The target is a DUF433 domain-containing protein from a Hyphomicrobiales bacterium.

Target sequence: MRLKKPGRPAALPQIVSNPGVMGGMWVLQGTRVPADTVLAEVQAGTSEAEIHRSYPSLPPRSVEACLLWESLGRP

Starting antibody Fv, numbered sequentially along each chain: VH: EVKLQQSGAELVKPGASVKLSCTASGFTSTNAFMHWVKQRPGQGLEWIGRIFVKNGNTKYDPKFQGKATITVDMYSNIAYLRLTSLTSEDTAVYYCGRTELNSADFLWGAGTTVTVSS VL: DIELTQSPSSVPVTLGESVSISCRSSTSLSSSRGFVILYWFLQRPGQSPQLLIYYVSDLLSGVSDRFSGSGSGTDFTLRISRVEAGDFGVYYCLQNLKQILTFGSGTKLEIK

In silico complex, binder last:
Amino acid sequence: MRLKKPGRPAALPQIVSNPGVMGGMWVLQGTRVPADTVLAEVQAGTSEAEIHRSYPSLPPRSVEACLLWESLGRP
Amino acid sequence: EVKLQQSGAELVKPGASVKLSCTASGFTSTNAFMHWVKQRPGQGLEWIGRIFVKNGNTKYDPKFQGKATITVDMYSNIAYLRLTSLTSEDTAVYYCGRTELNSADFLWGAGTTVTVSS
Amino acid sequence: DIELTQSPSSVPVTLGESVSISCRSSTSLSSSRGFVILYWFLQRPGQSPQLLIYYVSDLLSGVSDRFSGSGSGTDFTLRISRVEAGDFGVYYCLQNLKQILTFGSGTKLEIK
């Protein structure tokens, strides 16, 4: 028997731009870490675990959030 | 509960313009895209374009440039699609869609039928 | 412009059979960082589309695990095992690369 799972896909960390935070750069919400900084680490081949060690303020799943943000078309 | 509610059916004459609306309710954020999608009778889905609710930035499929204009009122969370110079090729169902910036989900409205007839 | 060509365009299926639906892209759908967003939707007659699969292979909560997605690069597949009456309709893939969305041409699943 197939059990039905509830809900829609789990929400990821928000990526936001506010004028008073890093001049309006897109950052992981609640941090000063730019989404583009995380993406540059991914491009360099840095593992997700190492990225979180280097930027400990990042919430869980921040790498996935940045990849999605880029793919959805950078607001 | 989250919901996209689209405006009612339109019967319009060739050459006219029409403005469709899509109201997003139950959402806690303006950090989202609103999309418009066209489907002619018996045909497939065609993406028209999208708008980012918080800042109004748009992107269009090139084939709809000059035909379609997408706008949004971020305070009421209503997205609009304006179609101009209507012809029989514009007869279709128009769906709105919503993608939150922090989710892979893609939520659909029920569609609005536009019929262009002499 | 990216084109998504689905095959077959139509397939008659007997209840309980399995079927595969192909979505082929004119260009690779991997981002420069290796990330792929490919959706699968089902549109039942008279209804709006509903999301089944995101990220190529991730099943939306509440969708039967009789559905599975796979693929990479330019070739993507939706598989439906043990087809049920509620599975009939038109299936669309959708890509979201470079901020332009493209729907696949559609595959109609119909009762044999």

All structures and binding outcomes here are computational predictions, and none has been measured.

## Candidate 1

What does VH F33L + VL S61G do to the starting design?

Predicted stability is essentially unchanged. In CDR-H1, the smaller leucine keeps target L72 but no longer reaches G73 and P75. In CDR-L2, glycine replaces packing against target G7 with a backbone hydrogen bond, so loss and gain may cancel. The starting design remains the template, the best design so far, on which the next edits are made.

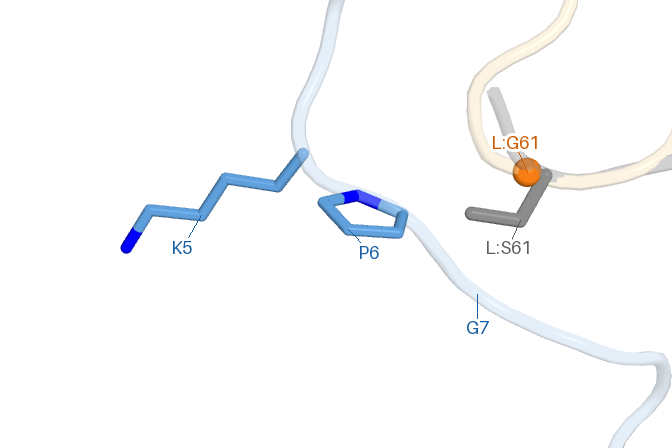
VL S61G beside target K5, P6 and G7, with the old side chain gray, the new residue orange and the target blue. Only one of the repeated predictions is pictured each time, with dashes for its possible hydrogen bonds; the discussion ignores those that don't recur across predictions.

## Candidate 2

How does VH L107M + VL R33G + VL Y39F fare?

It is computed to be strongly unfavorable and is dropped. No reliable binding arrangement emerges. In the template, VL R33 of CDR-L1 forms a salt bridge with target E70 and hydrogen bonds with Q43 and the L39 backbone, while VH L107 and VL Y39 only graze the target. Losing the arginine is the likeliest cause, though it is not tested alone.

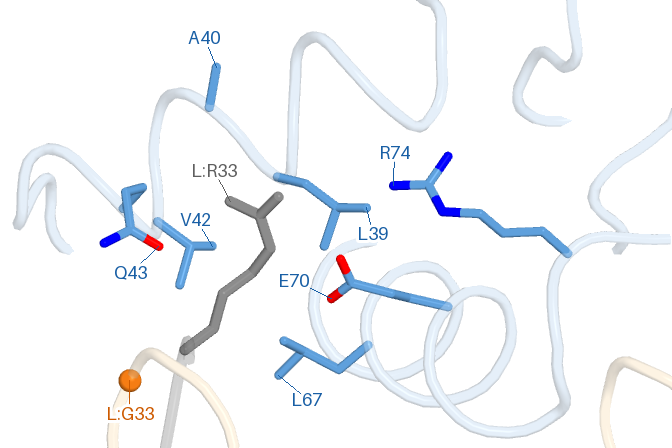
VL R33G laid onto the template's pose, near target L39, Q43 and E70.

## Candidate 3

What follows from VH L101M + VL S32K?

The pair is predicted to stabilize the complex, and both edits enter the template. In CDR-H3, the flexible methionine keeps leucine's contacts with target W69 and P75 and also reaches L72. VL K32 only brushes target Q43 and E70, though its charge may complement the glutamate. Either edit could be responsible.

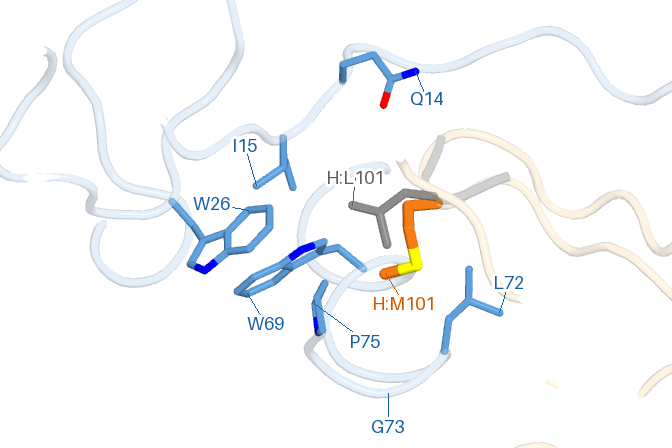
VH L101M among target W69, L72 and P75.

## Candidate 4

How does the complex respond to VH N102T + VL R33P?

These edits are predicted to destabilize it greatly, so the template stays. VH N102 in CDR-H3 hydrogen-bonds to the backbone of target L12, whereas threonine bonds to P13. Proline at VL 33 makes no lasting contact, giving up the arginine's whole network, and its rigid ring may also distort the loop.

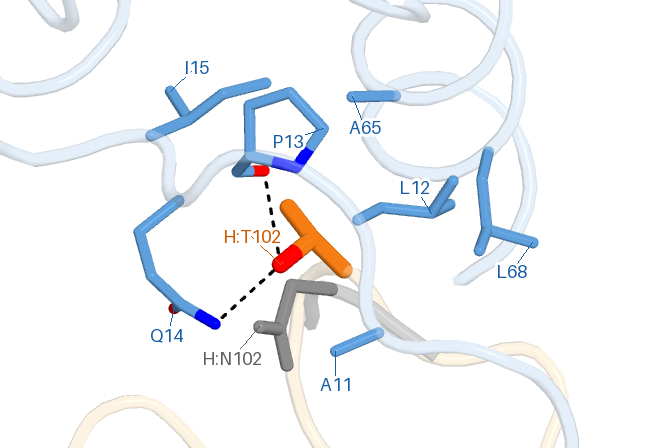
VH N102T beside target L12, P13, Q14 and I15.

## Candidate 5

What is the effect of VH S103L + VL R33H + VL K98N?

The combination is computed to be unfavorable and is not kept. VH L103 gains packing against target L68, but VL H33 retains only L67, probably being too short and too weakly charged to replace arginine. VL 98 stays disengaged. The binder also shifts, and VH N31 loses its hydrogen bonds to target Q14 and I15.

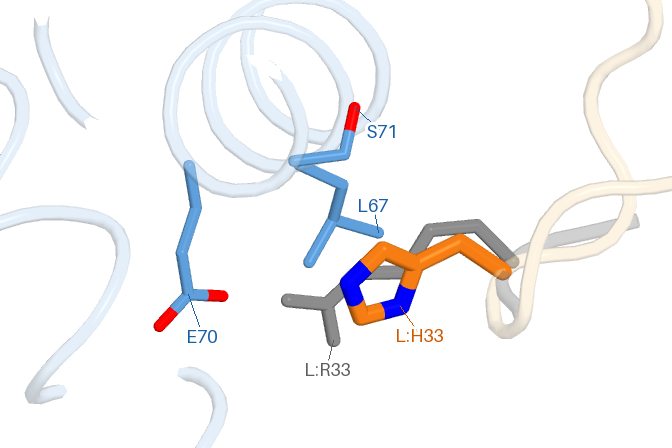
VL R33H near target L67, E70 and S71, with the old binder laid onto the new pose.

## Candidate 6

Where does VH M101L + VH D105M + VL R33T lead?

The computed result is highly unfavorable, leaving the template in place. The candidate cannot be placed reliably on the target. Its edits remove the charges that pair VH D105 with target R8 and VL R33 with target E70. Since leucine at VH 101 is tolerated in the starting design, those losses are the more plausible explanation.

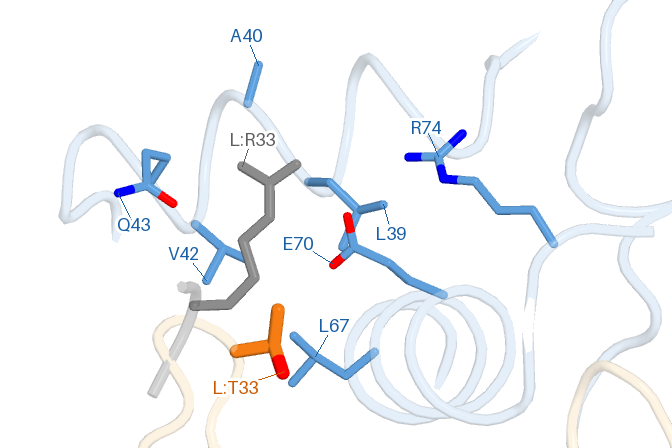
VL R33T laid onto the template's pose, near target Q43, L67 and E70.

## Candidate 7

What happens with VH S29A + VH D105S + VL N96G?

This set is predicted to destabilize the complex and is discarded. In CDR-H3, serine loses the aspartate's salt bridge to target R8 and its packing against R8 and P9. VL G96 trades packing on target L72 for a hydrogen bond to S71, while VH A29 gives up only a faint contact. The lost charge pair may matter most.

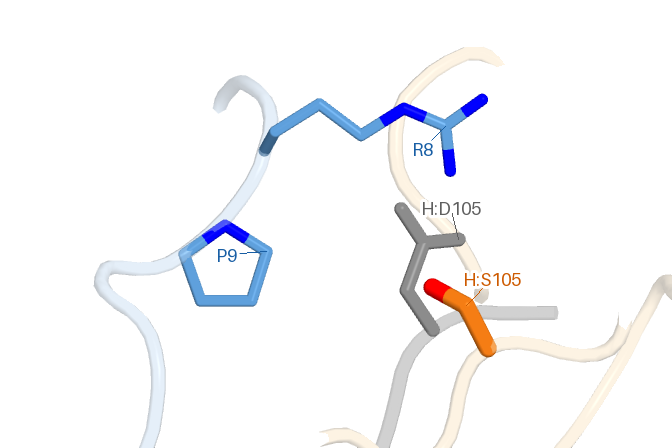
VH D105S beside target R8 and P9.

## Candidate 8

How does VH M101L + VL I37P compare with the template?

It is computed to be far less favorable and is set aside. No dependable pose is found. In the template, VL I37 of CDR-L1 rests against target S71 and L72. Proline restricts the backbone and lacks an amide hydrogen, so it may misshape the loop that also carries VL R33.

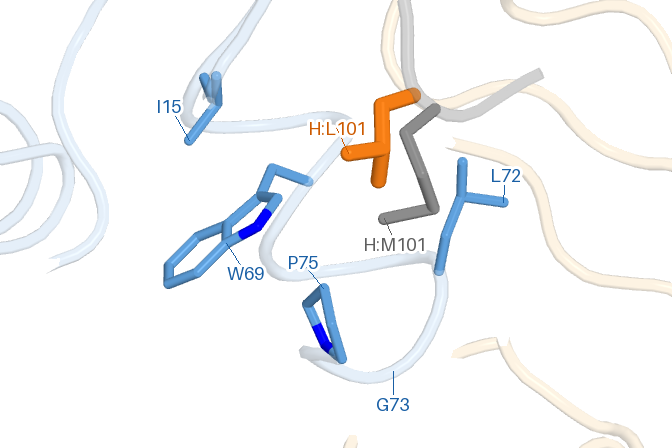
VH M101L near target W69, L72 and P75.

## Candidate 9

What comes of VH S29Q + VH N57S?

The computed effect is neutral, and neither edit is kept. The longer glutamine in CDR-H1 turns a marginal contact with target Q14 into a hydrogen bond, while serine in CDR-H2 loses a light touch on target P75. A hydrogen bond at the rim may gain little over bonding to water.

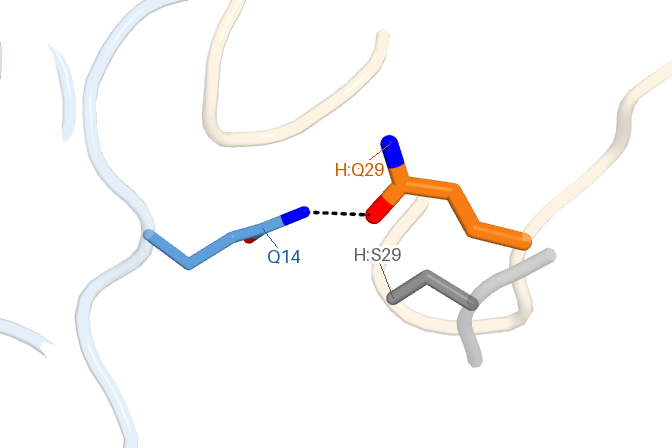
VH S29Q beside target Q14.

## Candidate 10

What does VL K98G + VL Q99G do in CDR-L3?

It is predicted to stabilize the complex, and both glycines join the template. Where lysine has no lasting contact, VL G98 forms a backbone-to-backbone hydrogen bond with target S71. VL G99 skims target S71 to G73, and VH R50 gains hydrogen bonds to the backbone of target L72 and G73. Small, flexible residues probably let the loop approach the end of this target helix.

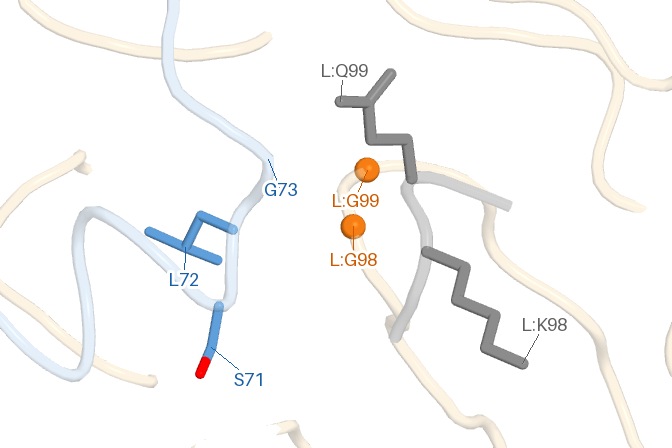
VL K98G + VL Q99G beside target S71, L72 and G73.

## Candidate 11

How does VH R50F + VH K59A + VL L60I turn out?

A large destabilization is predicted, so the template stands. In CDR-H2, phenylalanine cannot donate arginine's hydrogen bonds to the backbone of target L72 and G73, and alanine loses a slight contact with G73. In CDR-L2, isoleucine picks up target P6 but lets go of R8. Losses in both regions may contribute.

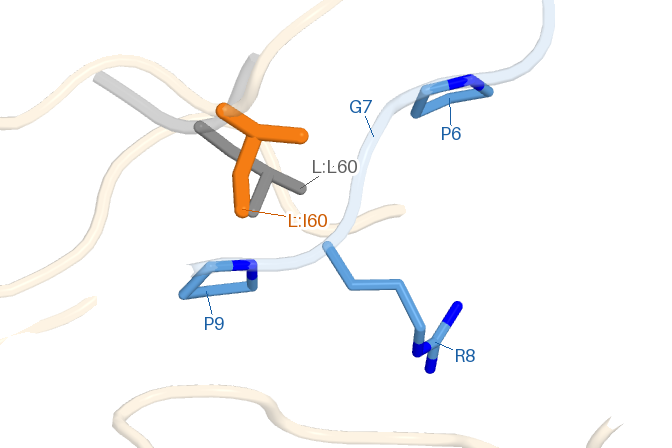
VL L60I along target P6, G7, R8 and P9.

## Candidate 12

What results from VH F52W + VL K32D?

The pair is computed to be very unfavorable and is dropped. Tryptophan in CDR-H2 lies against target W26 and P75 just as phenylalanine does, and neither residue at VL 32 holds a steady contact, so direct contacts explain little. However, VL R33 loses packing against target L39 and E70, perhaps disturbed by the neighboring negative charge.

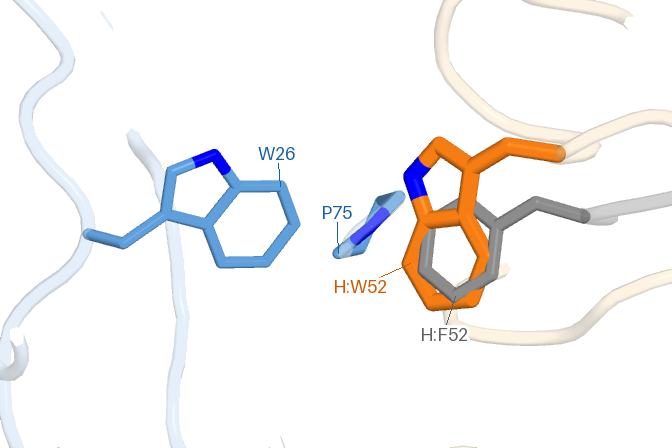
VH F52W beside target W26 and P75.

## Candidate 13

What is the outcome of VL L60F + VL G98T?

The edits are predicted to destabilize the complex and are not retained. Leucine at VL 60 spans target G7, R8 and P9, whereas the rigid phenylalanine ring meets only P9. Threonine at VL 98 loses the backbone hydrogen bond to target S71, consistent with a side chain hindering close approach there.

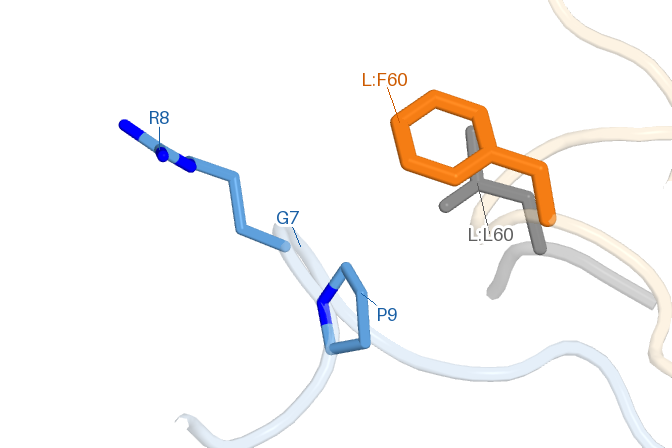
VL L60F beside target G7, R8 and P9.

## Candidate 14

How does VH M101W + VH L107E in CDR-H3 perform?

It is computed to be strongly unfavorable, and the template is unchanged. Tryptophan keeps target I15 and W69 and adds A65 and a hydrogen bond to Q14, but abandons W26 and P75. VH E107 loses leucine's faint contact with target R8 and forms no salt bridge. The ring may be too bulky, or the new charge poorly placed.

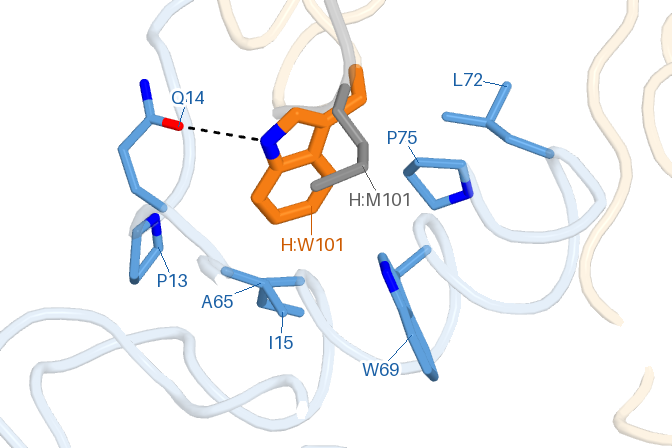
VH M101W among target Q14, I15, A65 and W69.

## Candidate 15

What does VH M101L + VL S61N + VL N96L bring?

The set is computed to be favorable and becomes the template. VH L101 keeps target W69 and P75 while releasing I15 and W26, and VL N61 packs against target G7 in place of a backbone hydrogen bond. VL 96 in CDR-L3 still meets target L72, now with a nonpolar side chain that may suit it better. VL Y55 also regains a hydrogen bond to target E64. No single edit can be credited.

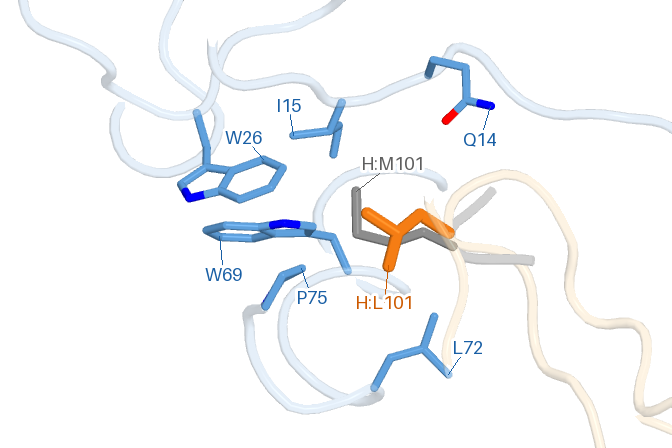
VH M101L among target I15, W26, W69 and P75.

## Candidate 16

How does VH R50L + VL R33L affect the complex?

The pair is predicted to destabilize it and is not kept. VH L50 loses the hydrogen bond to the backbone of target G73. VL L33 lies against target L39, V42, Q43 and L67 but cannot form arginine's salt bridge or hydrogen bonds. Nonpolar packing apparently does not repay the polar losses.

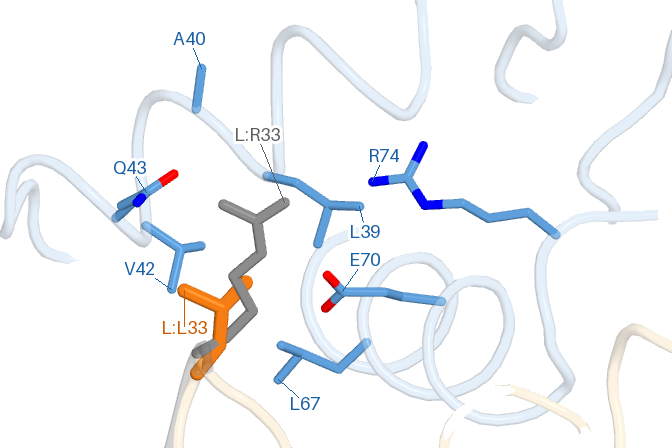
VL R33L among target L39, V42, Q43 and L67.

## The resulting design

Candidate 15 is the best overall and is computed to be far more favorable than the start. It carries VL S32K + S61N + N96L + K98G + Q99G, with VH back at its original sequence.

Final sequence: VH: EVKLQQSGAELVKPGASVKLSCTASGFTSTNAFMHWVKQRPGQGLEWIGRIFVKNGNTKYDPKFQGKATITVDMYSNIAYLRLTSLTSEDTAVYYCGRTELNSADFLWGAGTTVTVSS VL: DIELTQSPSSVPVTLGESVSISCRSSTSLSSKRGFVILYWFLQRPGQSPQLLIYYVSDLLNGVSDRFSGSGSGTDFTLRISRVEAGDFGVYYCLQLLGGILTFGSGTKLEIK

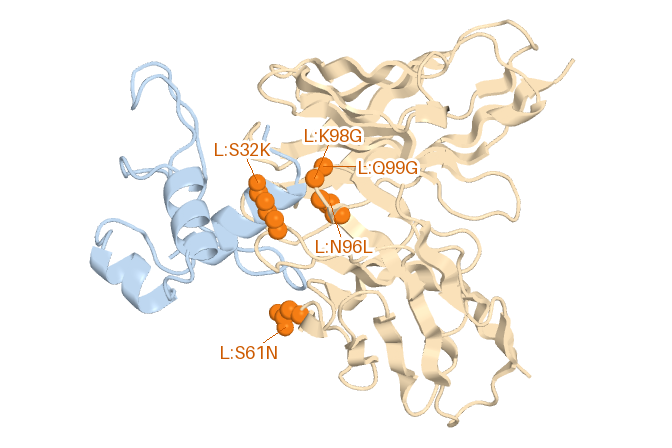
The whole final complex, with the target pale blue, the binder pale orange and side chains that differ from the start as orange spheres.

## What the target wants

The predictions favor charged anchors: arginine at VL 33 for target E70, Q43 and L39, aspartate at VH 105 for target R8, and arginine at VH 50 for the backbone of target G73. VH N31 and VH N102 add hydrogen bonds along target L12 to I15, and VL Y55 bonds to target E64.

They also favor nonpolar side chains that fit. VH F33, VH F52 and leucine or methionine at VH 101 cover target W26, W69, L72 and P75. VL F35 and VL L96 meet the target helix at L67, L68 and L72, while VL L60 lies along target G7 to P9. Glycines at VL 98 and 99 allow backbone bonding to target S71.

Predicted stability falls in candidates that replace the charged anchors, put proline or aspartate into CDR-L1, or add larger aromatics at VH 52, VH 101 or VL 60. Because every candidate combines edits, each of these preferences remains an inference.